Biochemist: The target is the coat protein from Leviviricetes: MSLADPAVLDFNGTPKSLIRVRQDNYSSEYVKVETNQEFRLNVRNTSYQDKKRGGRVVNRHNIELIQTIYPIAPALTNTVRKVYVVLENDQGDTLADPVITGTALLNFLSGSSGANLTKTLNYES

The starting minibinder is: SKAFMERHLQYRRRSEAVLSTIKDEKLRKAFFIQMIAEANKGLAKQAGVSEEIVQRVKDGDYEAALEAGAKLSKLLDDFEASQ

Predicted structure:
């Protein structure tokens, strides 16, 4: 069970190919190292029981992208940008339906050249 | 330039750190090939890596990556020794 390898992410017209470096049953990591930065994509799939709904099993899916930009002297620390999506779906639900819900949110965030991401970064809500 | 070569020394160091964490042999080889492909972008010409070898590395040829890697390592080692 894995995403595409390489995981190709487009950074404003520049594709970055993150290659899989770790895979276990429920998680994976993809990495691209460059001279000035690195990218990591972490995928984690877990589950828990929701006590508020009689112990119903909820599946939790976390897909996290981390961009780390190495310092240029005199700076001493990395610049880090982290973005992740968590999709939770009840066990036994028809998977096509949670995909619709997830797609609606992601399109809202990425649409119009990321206008709603920009607004969020400017503390607009 | 000196800054350019220093960035590539750091790139090698960071890439080798990642490589050392990869337990699966197929994944290690794939990462090594990617590591060399990236280094070739900046250093292939200076290291004497032929365009044919550069293309074979892009195509996932592990033996080509070993050959390019040896030349890239020599270039970086020579630079480091000159400092």
């Amino acid at each position: 069970m894995s995403l595409a390898d390489p995981a190709v992410l487009d950074f404003n017209g520049t594709p970055k190919s993150l290659i899989r470096v770790r895979q276990d049953n429920y998680s994976s990591e993809y990495v691209k190292v460059e001279t000035n930065q690195e990218f990591r994509l972490n995928v984690r799939n877990t589950s828990y029981q929701d006590k508020k709904r009689g112990g119903r099993v909820v599946n939790r899916h976390n897909i996290e992208l981390i961009q780390t930009i190495y310092p240029i002297a005199p700076a001493l620390t990395n610049t880090v940008r982290k973005v992740y999506v968590v999709l939770e779906n009840d066990q036994g639900d028809t998977l096509a339906d949670p995909v619709i819900t997830g797609t609606a949110l992601l399109n809202f965030l990425s649409g119009s050249s990321g206008a709603n991401l920009t607004k969020t970064l400017n503390y607009e809500s | 330039s000196k800054a350019f070569m220093e960035r590539h020394l750091q790139y090698r160091r960071r890439s080798e750190a990642v490589l050392s964490t990869i337990k699966d042999e197929k994944l290690r080889k794939a990462f090594f090939i990617q590591m060399i492909a990236e280094a070739n972008k900046g250093l292939a010409k200076q290291a004497g890596v032929s365009e044919e070898i550069v293309q074979r590395v892009k195509d996932g040829d592990y033996e080509a990556a070993l050959e390019a890697g040896a030349k890239l390592s020599k270039l970086l080692d020579d630079f480091e020794a000159s400092q």

Structural biologist: All the structures and outcomes here come from a prediction model rather than measurement, and real binding may differ.

Biochemist: Is the binder mutation Arg14→Phe predicted to be an improvement or a regression?

Structural biologist: A large regression. Arg14, on the binder's first helix, packs against Tyr70 in a target loop. Phenylalanine does too, so the contacts don't explain the loss, though a rigid ring may fit poorly here.

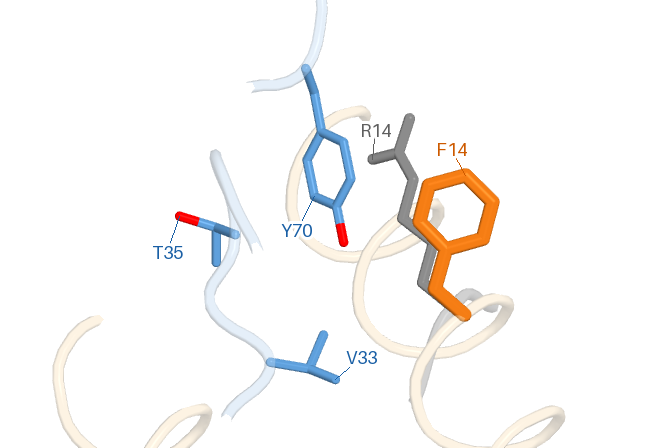
Arg14→Phe, with the old side chain gray, the new one orange, and target Val33, Thr35 and Tyr70 blue. In every panel, a dashed line is a polar contact in that particular model; the text counts only contacts that most of the models share.

Biochemist: If we make Phe31→Lys, does predicted binding suffer?

Structural biologist: Yes, badly. Phe31, on the second helix, rests on the target's strand residues Val21 and Val31. With lysine, the model cannot place the binder reliably, perhaps because a charge is costly on that nonpolar patch.

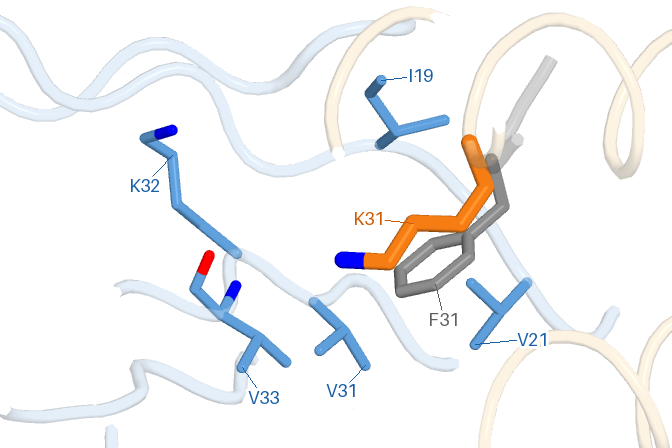
Phe31→Lys beside target Ile19, Val21 and Val31.

Biochemist: Take Arg14→Gly with Gln34→Phe. Does modelled binding drop?

Structural biologist: Yes, steeply, and the binder's position becomes uncertain. Glycine has no side chain to offer target Tyr70. Gln34, on the second helix, packs on target Ile19 and Lys32 and hydrogen-bonds to the Ser17 backbone, a bond phenylalanine's ring cannot make. Either mutation could be responsible.

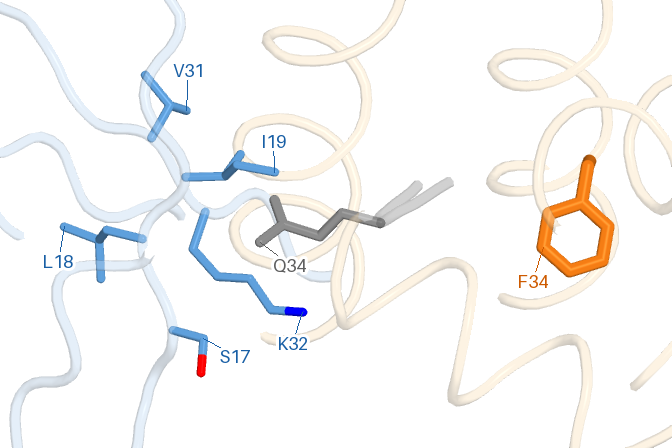
Gln34→Phe, laid onto the earlier design's pose, near target Ser17, Ile19 and Lys32.

Biochemist: With Ala30→Gly and Phe31→Leu, is the binder expected to hold on any differently?

Structural biologist: Yes, much more weakly. Alanine and glycine alike only graze target Ile19, while Leu31 keeps target Val21 but trades Val31 for Ile19. Glycine may loosen the second helix, or leucine may fill the patch less well.

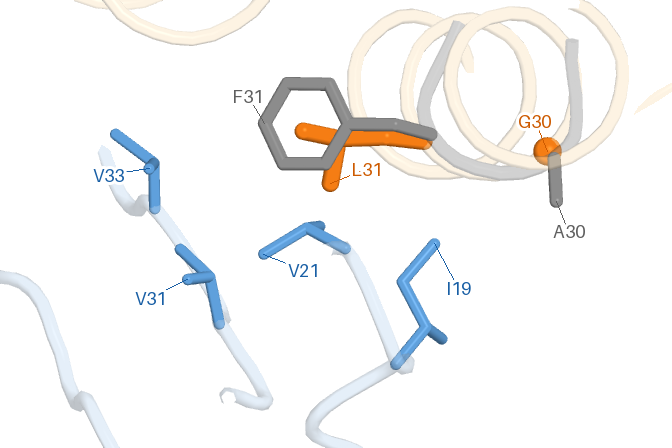
Phe31→Leu and Ala30→Gly near target Ile19, Val21 and Val31.

Biochemist: Would Tyr11→His with Phe31→Leu be a step backward?

Structural biologist: Yes, predicted binding worsens. On the first helix, histidine covers target Val33, Glu34 and Thr35 as tyrosine does. Leu31 keeps target Val21 but loses Val31, and binder Met35 picks up target Val33. Both new side chains are smaller, and their effects can't be separated.

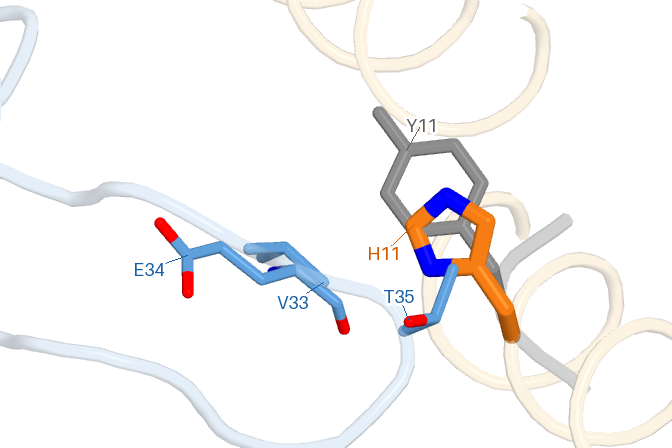
Tyr11→His against target Val33, Glu34 and Thr35.

Biochemist: Does Val18→Trp with Glu38→Tyr improve modelled binding, or is it a liability?

Structural biologist: It's a serious liability, leaving no dependable pose. Val18, on the first helix, only brushes target Val31, Val33 and Arg40, yet may lack room for tryptophan. Binder Glu38, on the second, lies near the like-charged target Glu34 but forms a salt bridge with target Lys32, which tyrosine cannot do.

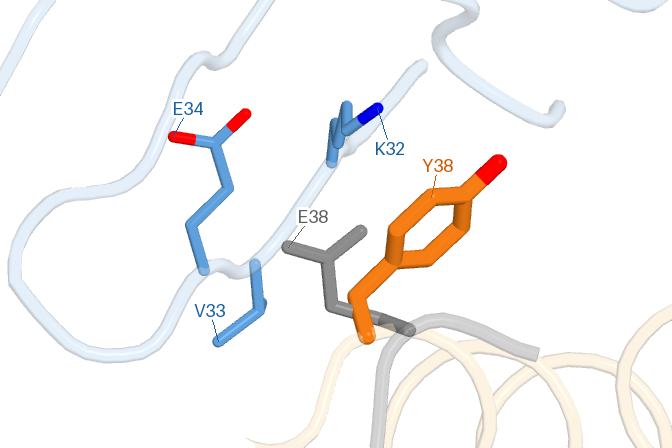
Glu38→Tyr near target Lys32, Val33 and Glu34.

Biochemist: Is Tyr11→Phe with Arg14→Val a predicted improvement or a regression?

Structural biologist: An improvement, so this candidate becomes the current lead. Phe11 keeps tyrosine's packing on target Val33, Glu34 and Thr35, while Val14 retains target Tyr70 and adds Val33. A less polar face may suit Val33, but this pair alone can't say which mutation helps.

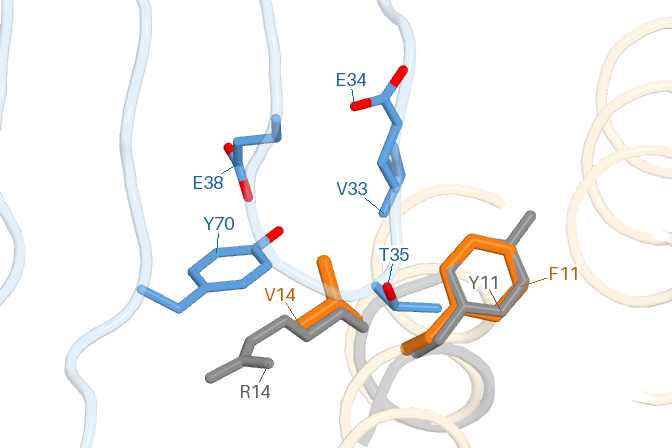
Tyr11→Phe and Arg14→Val beside target Val33, Glu34, Thr35 and Tyr70.

Biochemist: If we now make Val14→Arg and Gln55→Arg, does binding suffer?

Structural biologist: No, it's predicted to improve, and both mutations join Phe11 in the current lead. Arg14 touches target Tyr70 but gives up valine's contact with Val33. Position 55, on the third helix, has no lasting target contact as either residue, so the contacts leave this gain unexplained.

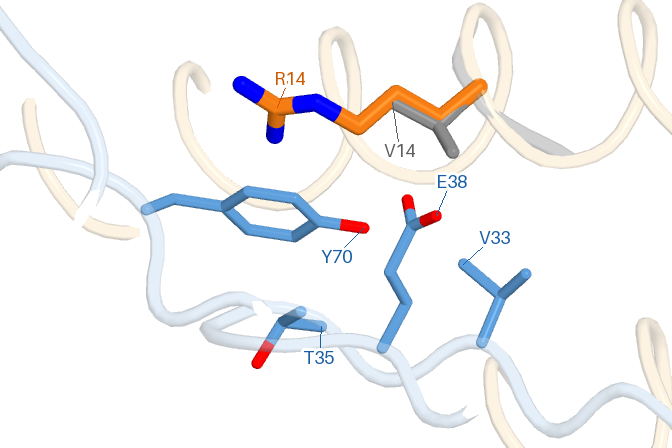
Val14→Arg near target Val33 and Tyr70.

Biochemist: Consider Gln34→Arg alone. Does expected binding drop?

Structural biologist: Yes, sharply. Arginine still touches target Ile19 but loses the Ser17 backbone hydrogen bond and the packing on Lys32. Glutamine's neutral amide probably fits where a longer, positive side chain beside that lysine does not.

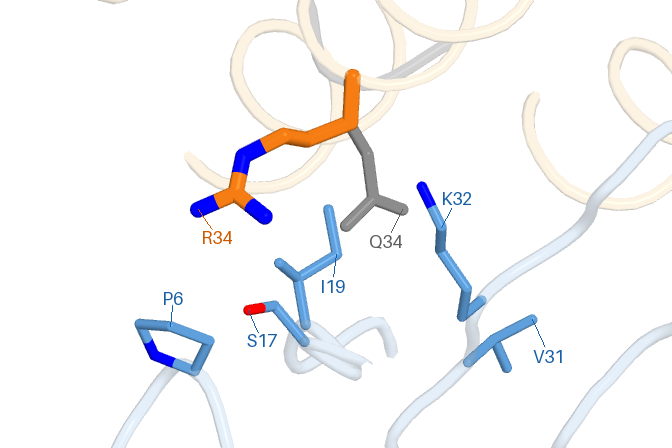
Gln34→Arg among target Ser17, Ile19 and Lys32.

Biochemist: With Phe11→Tyr, does the binder hold on any differently?

Structural biologist: Yes, its predicted hold weakens. The ring still covers target Val33, Glu34 and Thr35, but binder Leu27 loses target Val21 and binder Phe31 loses target Val31. The hydroxyl may shift how the binder sits, and this comparison suggests phenylalanine contributed to the earlier gain.

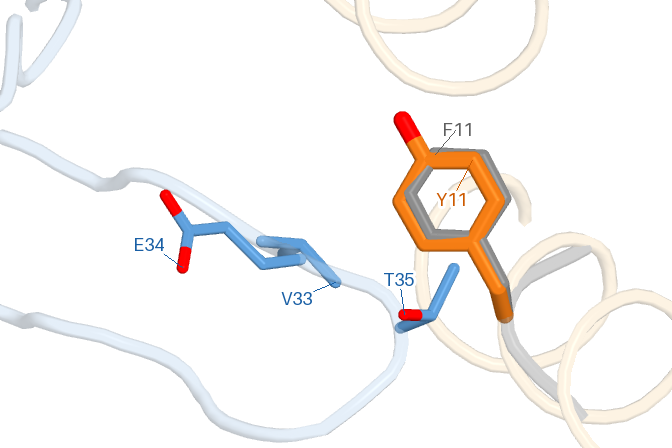
Phe11→Tyr against target Val33, Glu34 and Thr35.

Biochemist: Would Leu27→Phe with Phe31→Leu be a step backward?

Structural biologist: Yes, modelled binding worsens. Leu27, on the second helix, packs on target Arg20 and Val21, and phenylalanine extends that to Arg22 and Gln23. Binder Met35 also gains target Val33. However, Leu31 keeps target Ile19 and Val21 while losing Val31, and the added contacts apparently don't compensate.

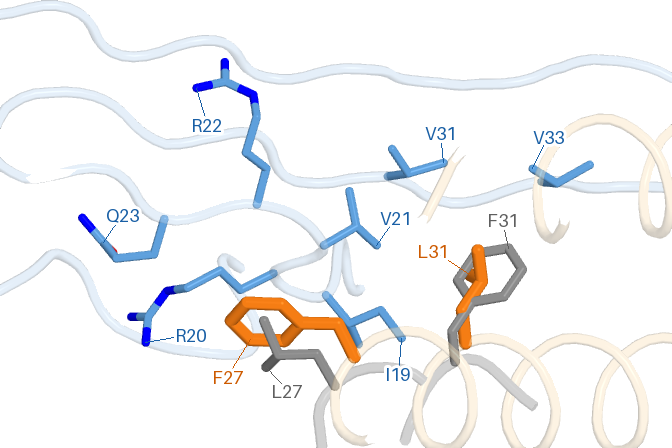
Leu27→Phe and Phe31→Leu along target Ile19, Arg20, Val21, Arg22, Gln23 and Val31.

Biochemist: Does Gln34→Lys improve binding, or is it a liability?

Structural biologist: It's a major liability in the prediction. Like arginine, lysine keeps target Ile19 but loses the Ser17 hydrogen bond and the Lys32 packing. That strengthens the case that this site prefers a neutral amide to a positive charge.

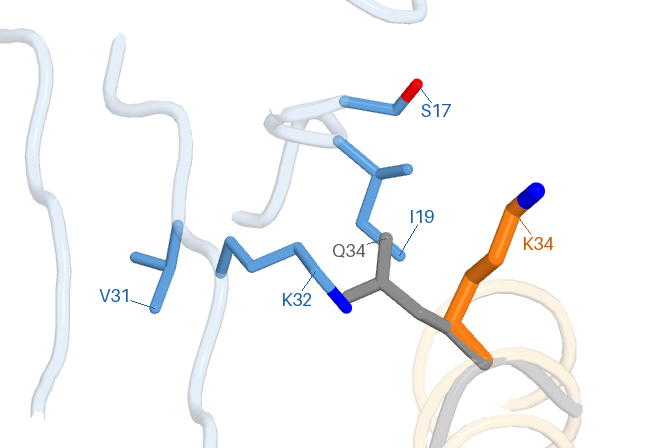
Gln34→Lys near target Ser17, Ile19 and Lys32.

Biochemist: Is Phe11→Leu with Phe31→Gln an improvement or a regression?

Structural biologist: A predicted regression. Leu11 touches the same target residues as phenylalanine. Gln31 keeps target Val21 and swaps packing on Ile19 and Val31 for hydrogen bonds to their backbones. Binder Gln10 gains target Tyr70 and a bond to the Thr35 backbone, but binder Gln34 loses its bond to target Ser17. The new polar contacts seem not to repay what is lost.

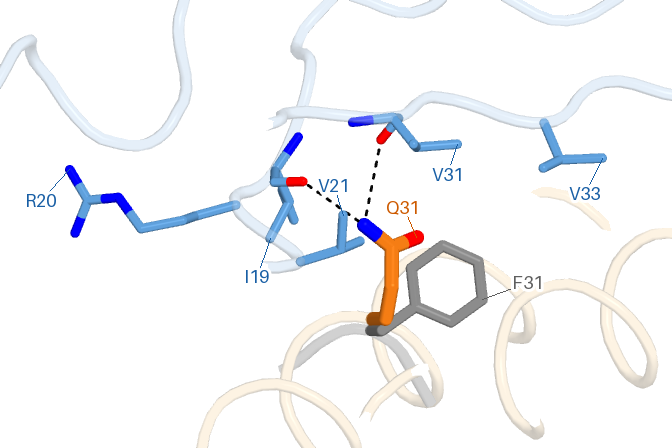
Phe31→Gln beside target Ile19, Val21 and Val31.

Biochemist: If we make Phe11→Trp and Ile22→Met, does predicted binding suffer?

Structural biologist: Yes, severely. Trp11 keeps its packing and adds a hydrogen bond to the target's Val33 backbone. Met22, in the loop after the first helix, touches target Val21 as isoleucine does. Binder Val18 gains that valine, but Leu27 loses it, and Gln34 loses target Lys32. Either mutation might be displacing the second helix.

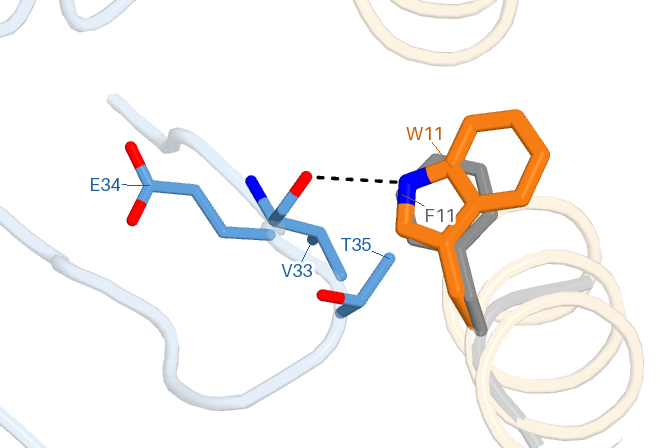
Phe11→Trp against target Val33, Glu34 and Thr35.

Biochemist: Take Ile22→Tyr with Phe31→Ala. Does modelled binding drop?

Structural biologist: Yes, heavily, and no convincing pose remains. Both original residues pack on target Val21, with Phe31 also covering target Ile19 and Val31. Alanine probably leaves a gap, and tyrosine may crowd the loop, but neither is isolated here.

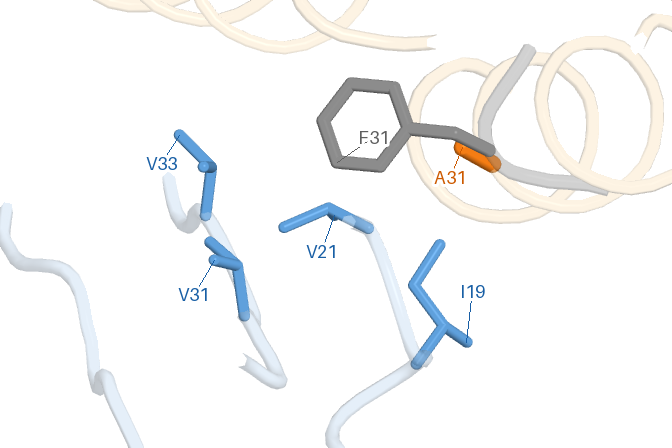
Phe31→Ala near target Ile19, Val21 and Val31.

Biochemist: With Ile22→Val alone, is the hold any different?

Structural biologist: Yes, it's expected to weaken. Valine still touches target Val21, so the contact partner is unchanged. Being a carbon shorter, it may simply pack less snugly.

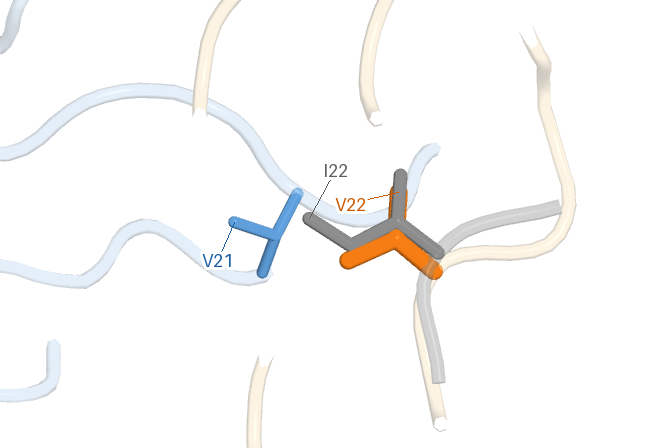
Ile22→Val beside target Val21.

Biochemist: Would Leu27→Asn be a step backward?

Structural biologist: No, it's a predicted step forward, and Asn27 enters the current lead. Leucine's packing on target Arg20 and Val21 gives way to hydrogen bonds with Asp5 and the Arg20 backbone, which plausibly suit a small amide. Binder Glu38 gains packing and a backbone hydrogen bond at target Thr35 but loses its salt bridge to Lys32. Binder Lys41 is no longer near that like-charged lysine, and Phe31 loses target Val21.

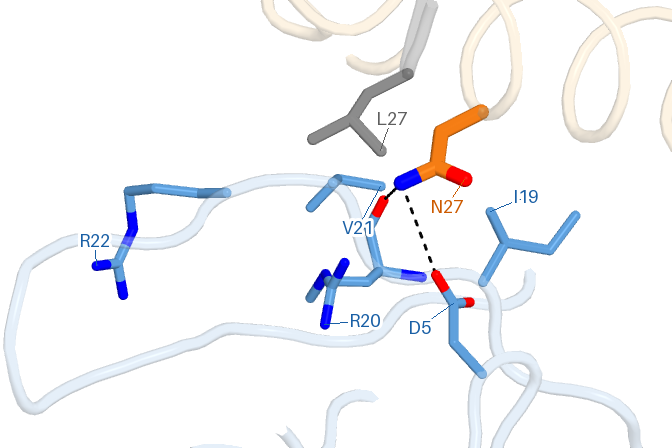
Leu27→Asn near target Asp5, Arg20 and Val21.

Biochemist: Does Asn27→His with Phe31→Met improve binding, or is it a liability?

Structural biologist: It's a liability in the model. Histidine keeps the bond to target Asp5 but not to the Arg20 backbone. Met31 holds target Ile19 and adds Val31, which binder Val18 loses, and binder Met35 gains target Val33. The missing backbone bond may matter, though so may the missing phenyl ring.

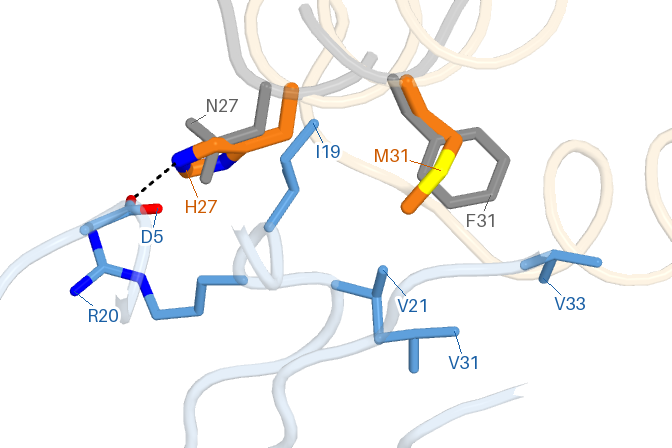
Phe31→Met and Asn27→His near target Asp5, Ile19, Arg20 and Val31.

Biochemist: Is Phe11→Met an improvement or a regression?

Structural biologist: A predicted regression. Methionine keeps target Val33, Glu34 and Thr35, but other contacts shift. Binder His8 gains target Thr35, Phe31 regains target Val21, and Glu38 trades its Thr35 backbone bond for the Lys32 salt bridge. Binder Asn27 loses its bond to target Asp5, and Gln34 its packing on target Lys32. A flexible chain may seat the binder less well than a phenyl ring.

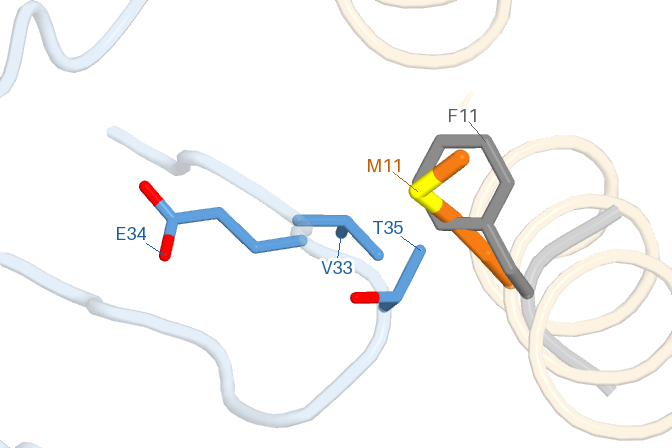
Phe11→Met against target Val33, Glu34 and Thr35.

Biochemist: Which design comes out best overall?

Structural biologist: The one carrying Tyr11→Phe, Leu27→Asn and Gln55→Arg, with Arg14 restored. It has a confidently modelled interface and is predicted to bind far better than the start: SKAFMERHLQFRRRSEAVLSTIKDEKNRKAFFIQMIAEANKGLAKQAGVSEEIVRRVKDGDYEAALEAGAKLSKLLDDFEASQ

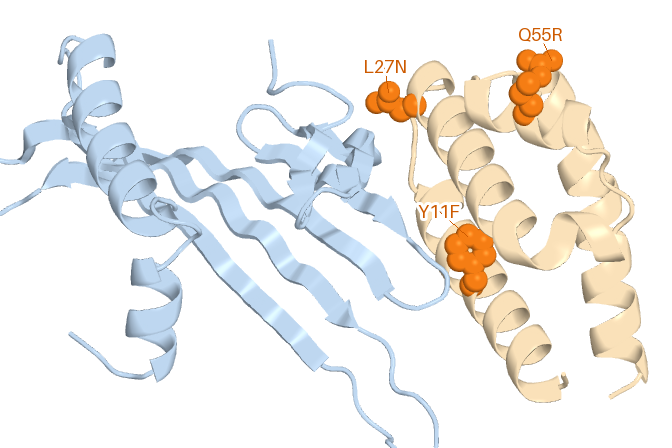
The whole final complex, with the target pale blue, the binder pale orange, and side chains that differ from the start as orange spheres.

Biochemist: So what does this target want from a binder?

Structural biologist: The predictions favor closely fitted nonpolar packing with well-placed amides. On the first helix, they favor Phe11 over target Val33, Glu34 and Thr35, ahead of tyrosine or methionine. Binder Arg7 and Arg14 flank it, against target Thr35 and Tyr70 respectively. Binder Val18 and Ile22 cover target Val21, and Phe31 rests on target Ile19. Every candidate replacing Phe31 fares worse, though only lysine is tried alone.

On the second helix, they favor Asn27 for bonding to target Asp5 and the Arg20 backbone, and Gln34 for bonding to the target's Ser17 backbone. Binder Glu38 meets target Thr35, and its salt bridge appears dispensable.

They argue against positive charge at binder positions 31 and 34, phenylalanine at 14, and shortening Ile22. Glycine and bulkier aromatics also look risky, though that evidence comes from paired mutations. Extra contacts at one position are no guarantee of better predicted binding, particularly when packing or hydrogen bonds are lost elsewhere.